The target was the bacterial imidazole glycerol phosphate synthase subunit HisH.

Target sequence: MVGVIDYGAGNIRSMVNSIVRVGMSSGVKVMVSSDVDVLSYCNKIILPGVGAFGDVMRSLKEKRLDVFIKEWIKKGNKFMGVCVGLQVLFKVGYENGTYEGLGVFDGEVVKFSKAEPIPHIGWNQIKVVNESIFLSKADEGKYFYFVHSYYAKPKNQEIINTITEYNGEEFVSSVYWENVFAVQFHPEKSHINGENVIRKFLVDF

Starting binder sequence: MEYTPKEKKKILLKEVKKYIKKFEKSKVALNVVDVKENSVTIELIFESGKILRAKITLENGKLTIKEY

Predicted starting complex, target first:
């Protein structure tokens, strides 16, 4: 049973529905919930995220999902973050103020400083820095859909799976470390390449 | 049967698992809509997009399931 966290912030329902659809087609049972006791019965968790870093963090805290996710990851349980769900894994974010994140990884979430226009919207390629079971050298140059104005700057370079370049500015497009995988792009809007990433987490991980 | 809120929730969630097993041959997803002290409301989302809603209630040690 794979849990998808629907904490109600922003318009995450499209992302949730796409993940549910991939689960159905893959023969994997998916549960949608915001209740920590319900989610504790799952063996894998997906944190979707859209909207502002601070708003997502507020919504997680209101349902005590922040404590749940940190303990989940600390215990070595399998976790995937999507878009803002990658960003909140870091210690601090600067969107619309200064907000503490989950602090799973050292680093900060910052606005594009050189690239224009902002936000980064559209299809863009990945370059593999450290291979993962989700994205390997065979995936180098594949296109995924991006829509974001902020990105994570990890302090530890070993967690970087892929990077992407946008108009002269390089940023981390995915991270992988032990039991944690997360992507900045929207796999739910990335056709077969995005579905394959979700499927690898649901089925192969 | 259930005396603490935590024990009641555990009983309710166990019954949810038992209930969804009836659909194990179907391609369904589970949405846990609401969790209250004495009840859980769920939705089964079918591949067709069809939704079956159920409320599982624990009252005076008795479990009941209402589909709608």

All structures and binding outcomes here were predicted by computation, and none was measured.

The first candidate carried N31S, in the binder's first strand, where the asparagine only grazed target R13 and V32. The mutation was predicted to be neutral, and the starting design remained the current lead. Serine kept the faint contact with target V32 and lost the one with R13, which suggested that the amide had contributed little.

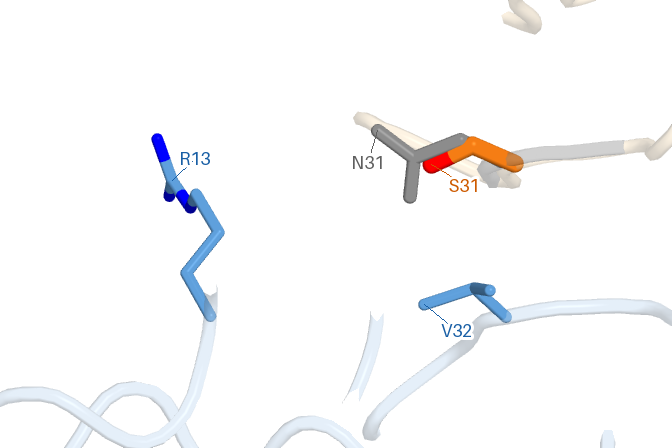
Binder mutation N31S is shown with the old side chain in gray, the new one in orange, and target R13 and V32 in blue. Only one of the repeated predictions is pictured each time, with dashes for its possible hydrogen bonds; the description keeps to bonds found in a majority of the models.

V32Y and V35S came together in the same strand. Binder V32 lay against target M31 and V38 and formed a backbone hydrogen bond with the target's own V32, while binder V35 rested on target D35. The pair came out behind in the prediction and was dropped. Tyrosine kept the valine's contacts and added target S33, and binder A29 picked up target M24, but S35 hardly reached D35. Either the bulky ring or the thinner packing at position 35 could have been responsible.

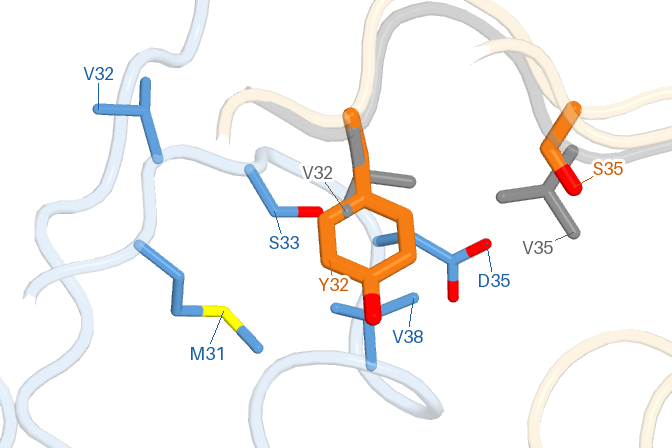
Binder mutations V32Y and V35S are shown with target M31, V32, S33, D35 and V38.

V32L changed only the valine that sat against target M31 and V38. The predicted loss was large, and valine stayed. The complex could not be modelled in any reliable arrangement, so there were no new contacts to interpret. Size alone seemed a poor explanation, since the candidate with tyrosine had suffered less. Leucine's weaker preference for a strand may have played a part.

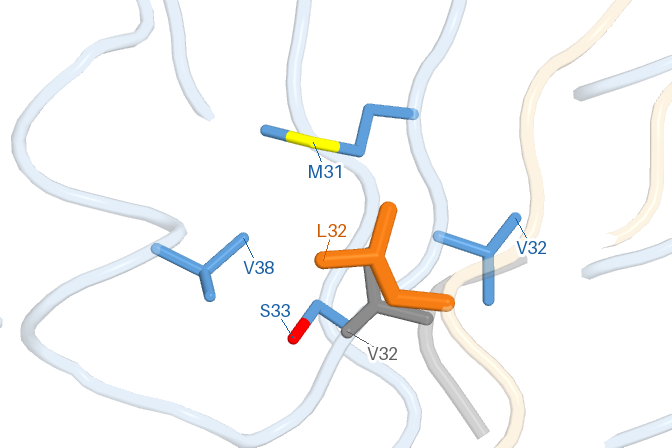
Binder mutation V32L is shown with target M31, V32, S33 and V38.

Next, V35N put an amide in place of the binder valine resting on target D35. The modelled interaction got weaker, and the mutation was not kept. Asparagine hydrogen-bonded to D35 and packed against it and target V38, while binder I20 and V28 gained contacts with target M1 and K29, respectively. However, binder K9 lost its salt bridges to target D35 and D37, along with its packing on D37. Those charge pairs were probably worth more than everything gained.

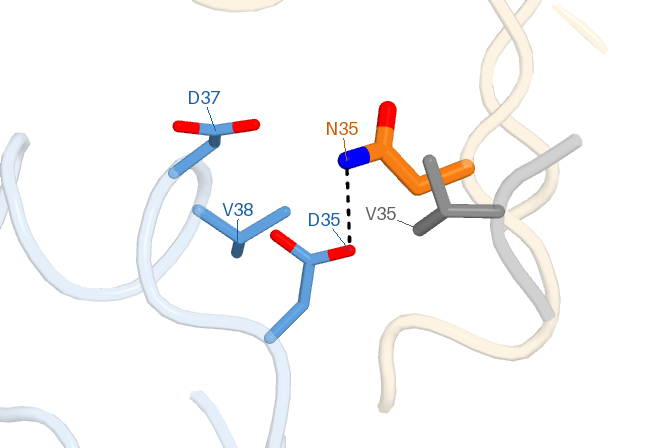
Binder mutation V35N appears beside target D35, D37 and V38.

In the binder's first helix, I20W replaced an isoleucine that just brushed target M1. This candidate was predicted to bind better and became the current lead. The indole spread across target M1, K29, V30 and M31. Binder A29 also settled against target M24 and V30, although binder S26 lost a backbone hydrogen bond to target K29. The broad ring likely covered nonpolar surface that isoleucine had been too small to reach.

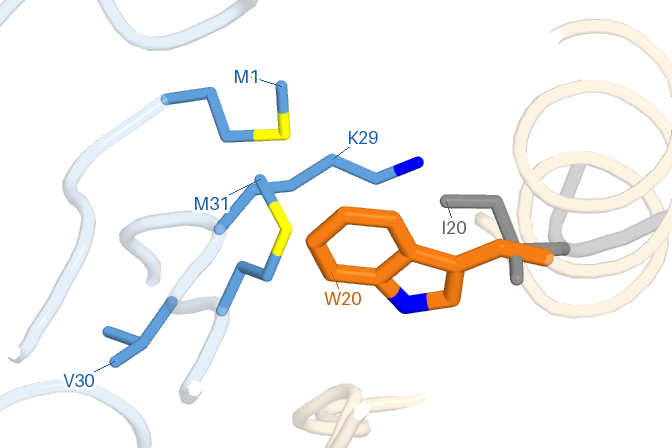
Binder mutation I20W is shown with target M1, K29, V30 and M31.

W20A and V32T then trimmed that ring to a methyl group and placed a hydroxyl where binder V32 met target M31 and V38. The candidate fell far behind in the prediction and was discarded. Alanine made no lasting contact, and binder A29 left target V30. Threonine retained the backbone bond and the V38 contact and hydrogen-bonded to target S33, but no longer packed against M31. Removing the indole plausibly cost a good deal, though the two effects could not be separated.

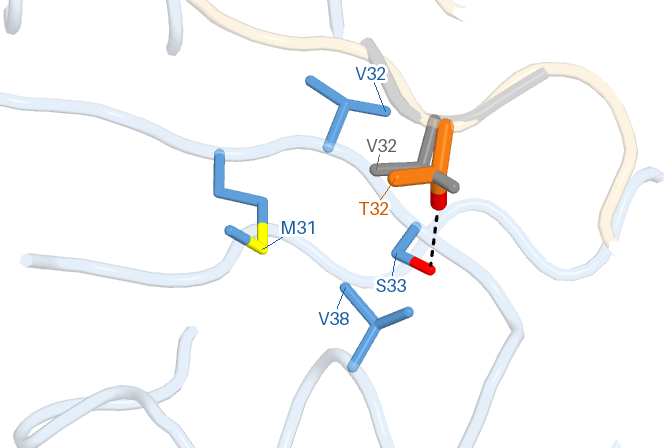
Binder mutation V32T is shown with target M31, V32, S33 and V38.

K22S and F23Y altered two positions in the binder's helix that had no consistent contact with the target. The modelled interaction was essentially unchanged, so the I20W design remained the current lead. Neither new side chain engaged the target, which probably explained the indifference.

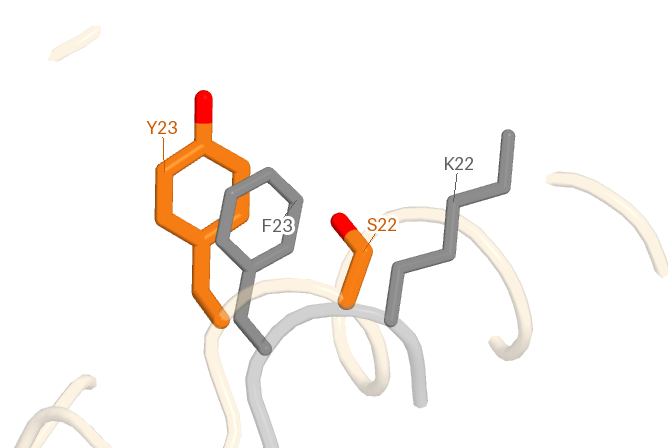
Binder mutations K22S and F23Y are shown, with no target residue near enough to draw.

A29S added a hydroxyl to the small residue in the binder's first strand that nestled against target M24 and V30. It was predicted to be deleterious and was set aside. Serine made only glancing contacts with target V20, M24 and V30. All three are nonpolar, so the hydroxyl probably found little there to compensate it for leaving water.

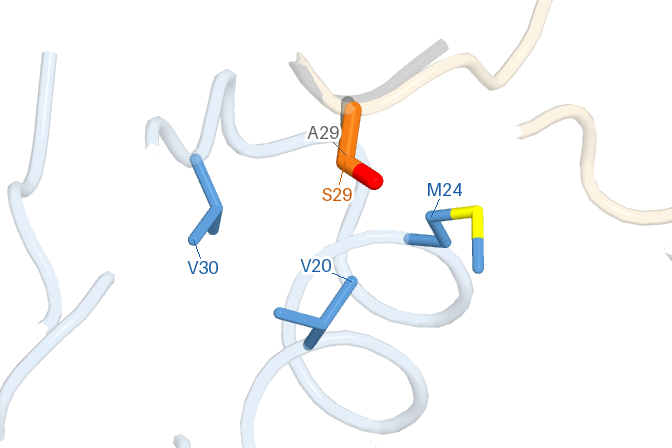
Binder mutation A29S appears among target V20, M24 and V30.

A29S was then combined with L30A. Binder L30 had paired its backbone with target V30 and V32 and laid its side chain on target M31. This time the predicted loss was large, and neither mutation was retained. The backbone bonds survived, S29 packed against target V30 and binder V32 gained target S33, but position 30 lost M31 and binder N31 lost its packing on target V32. Since A29S alone had cost less, the leucine side chain appeared to matter in its own right.

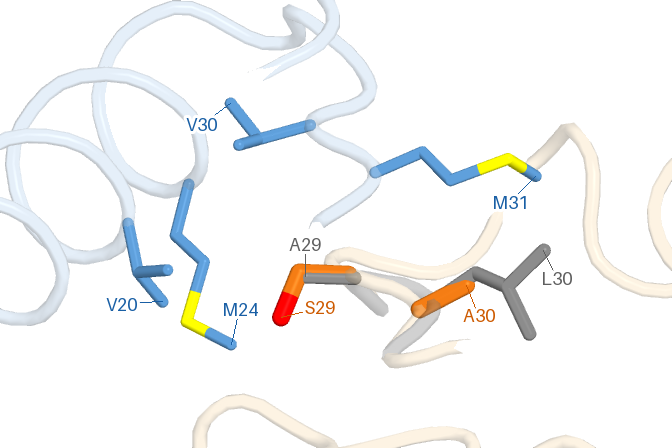
Binder mutations L30A and A29S are shown with target V20, M24, V30 and M31.

Another candidate paired I45L, in the binder's second strand, with E47Q, in a loop. The isoleucine had skimmed target R13 and M24, and the glutamate target M24 and S25. The prediction came out about level, leaving the current lead in place. Glutamine packed against M24, while leucine only grazed it. These positions seemed too peripheral for such conservative changes to register.

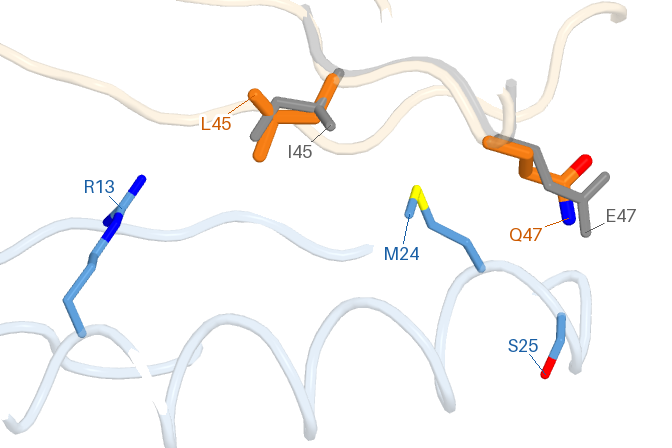
Binder mutations E47Q and I45L are shown with target R13, M24 and S25.

Back in the binder's helix, K17L replaced a lysine that made only slight contact with target Y41 in the current lead. The modelled interaction got stronger, and K17L was carried forward alongside I20W. Leucine packed against both Y41 and target M1. An aromatic ring and a methionine side chain presumably offered a better setting for a compact hydrocarbon than for a flexible, charged lysine.

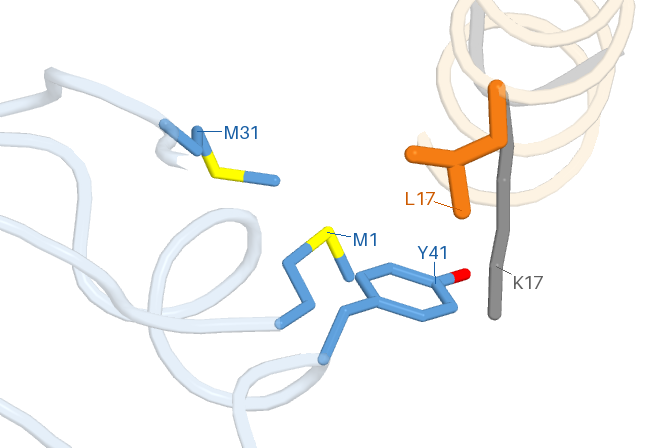
Binder mutation K17L appears with target M1, M31 and Y41.

K10E and L13I lay earlier in the same helix. Binder K10 had lightly touched target Y41, and L13 had packed against target D37, V38 and Y41. Together they gave a predicted gain, and both joined the current lead. The new residues kept the same partners, and the only added contact was between binder V32 and target S33. The contacts did not really explain the improvement, and neither mutation could be credited alone.

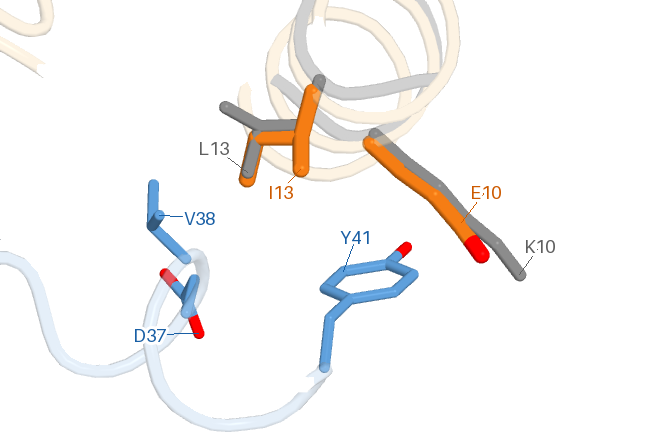
Binder mutations L13I and K10E are shown with target D37, V38 and Y41.

L30W enlarged the binder leucine that lay on target M31 and shared backbone bonds with target V30 and V32. The candidate was predicted to bind far worse and was dropped. Tryptophan preserved the backbone bonds but did not pack against M31, and binder W20 lost target V30. New contacts from binder V32 to target M31 and binder E47 to target M24 did not compensate. The indole may have been unable to fit the space that leucine occupied.

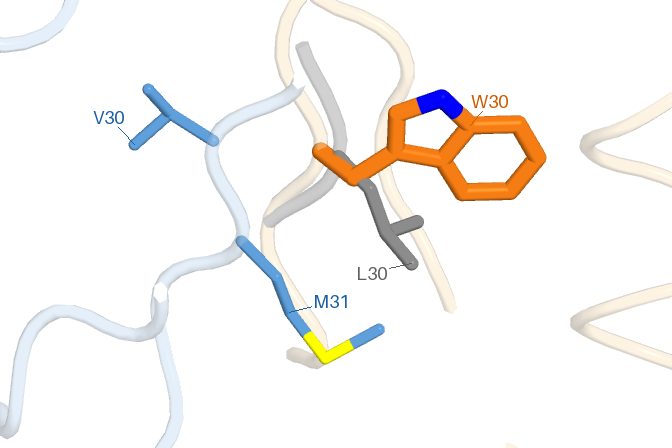
Binder mutation L30W is shown beside target V30 and M31.

L30Q exchanged the same leucine on target M31 for a polar residue of similar size. The modelled interaction became much weaker, so leucine stayed. Glutamine kept both the backbone bonds and the M31 contact, while binder V32 traded target S33 for M31. Simply reaching the methionine was apparently not enough. Taken with the alanine and tryptophan candidates, this suggested that position 30 needed both a suitable size and a nonpolar surface.

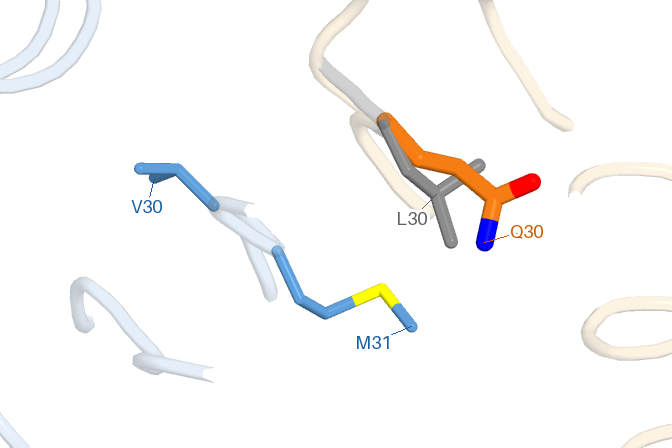
Binder mutation L30Q is shown beside target V30 and M31.

With L17R, a positive charge took the place of the binder leucine spanning target M1 and Y41. This came out behind in the prediction and was not adopted. Arginine still lay against Y41 but gave up M1, and binder V32 lost target S33. As with the original lysine, a long charged side chain seemed less able to bridge the two nonpolar partners.

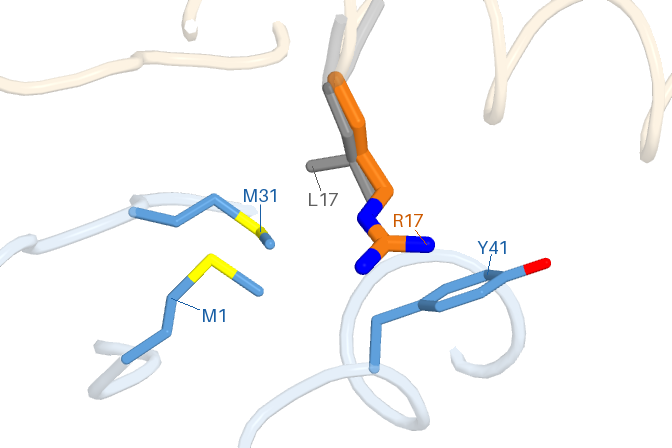
Binder mutation L17R appears with target M1, M31 and Y41.

L17F and L30W made two binder leucines aromatic, the first having contacted target M1 and Y41 and the second target M31. The combination was predicted to be strongly deleterious, and the current lead stood. Phenylalanine kept M1 and Y41 and added M31, which binder V32 also gained, whereas W30 again held only its backbone bonds. L30W had caused a large predicted loss by itself, so it could account for this one, leaving the value of F17 unresolved.

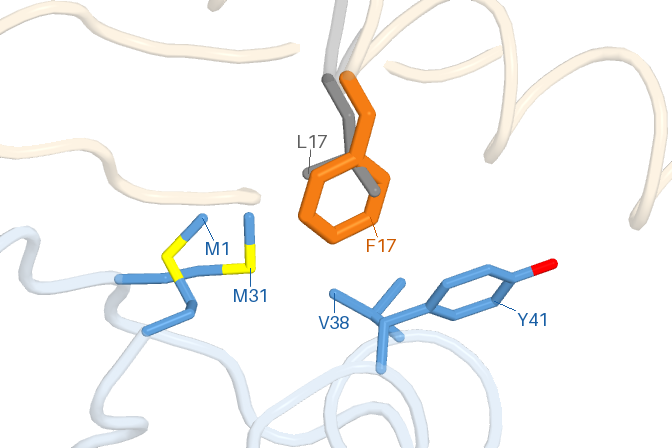
Binder mutation L17F is shown with target M1, M31, V38 and Y41.

K27R changed a binder loop lysine that leaned on target M24. It made no appreciable difference to predicted binding and was not carried forward. Arginine formed a hydrogen bond to the backbone of target S25 in place of the M24 packing, probably an exchange of one modest contact for another.

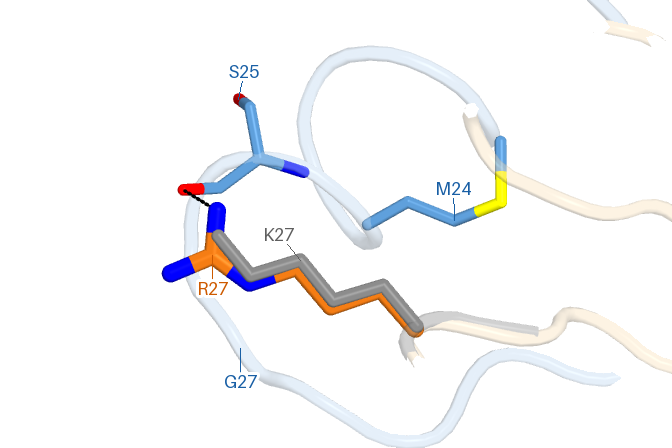
Binder mutation K27R is shown with target M24, S25 and G27.

The best design overall carried K10E, L13I, K17L and I20W. It was predicted to bind far better than the starting design, and its interface was modelled with confidence.

Final binder sequence: MEYTPKEKKEILIKEVLKYWKKFEKSKVALNVVDVKENSVTIELIFESGKILRAKITLENGKLTIKEY

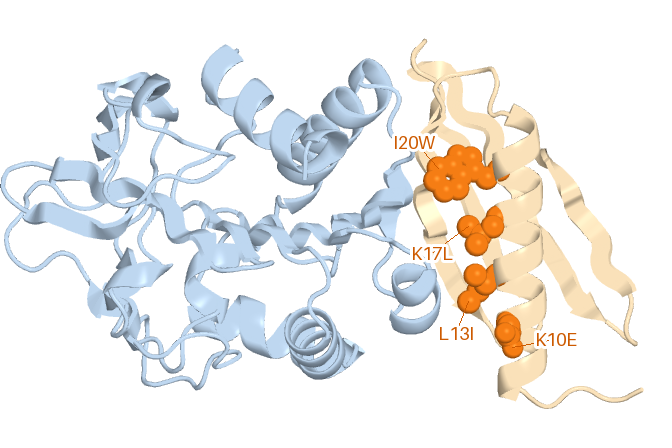
The whole final complex is shown with the target in pale blue, the binder in pale orange, and the side chains that differ from the start as orange spheres.

The predictions favored a binder that paired a strand with the target's backbone at V30 and V32 and surrounded that pairing with well-fitted nonpolar side chains. On the binder's strand, that meant alanine at 29 against target M24, leucine at 30 on target M31, valine at 32 against target S33 and V38, and valine at 35 on target D35. On its helix, they favored a large aromatic at 20 covering target M1 and K29 through M31, and leucine at 17 bridging target M1 and Y41. The best design also had an aliphatic residue at 13 against target D37, V38 and Y41, with isoleucine tested only alongside E10, and it kept binder K9 paired with target D35 and D37.

The predictions argued against polar residues at binder positions 29 and 30, against shrinking or enlarging L30, and against leucine at 32 or a positive charge at 17. A new hydrogen bond at 35 was a poor trade when the K9 salt bridges went with it, and the mutations tried at 22, 23, 27, 31, 45 and 47 made little difference. The most readily explained predicted gains came from extending the helix's nonpolar contact over the target surface around M1, M31 and Y41.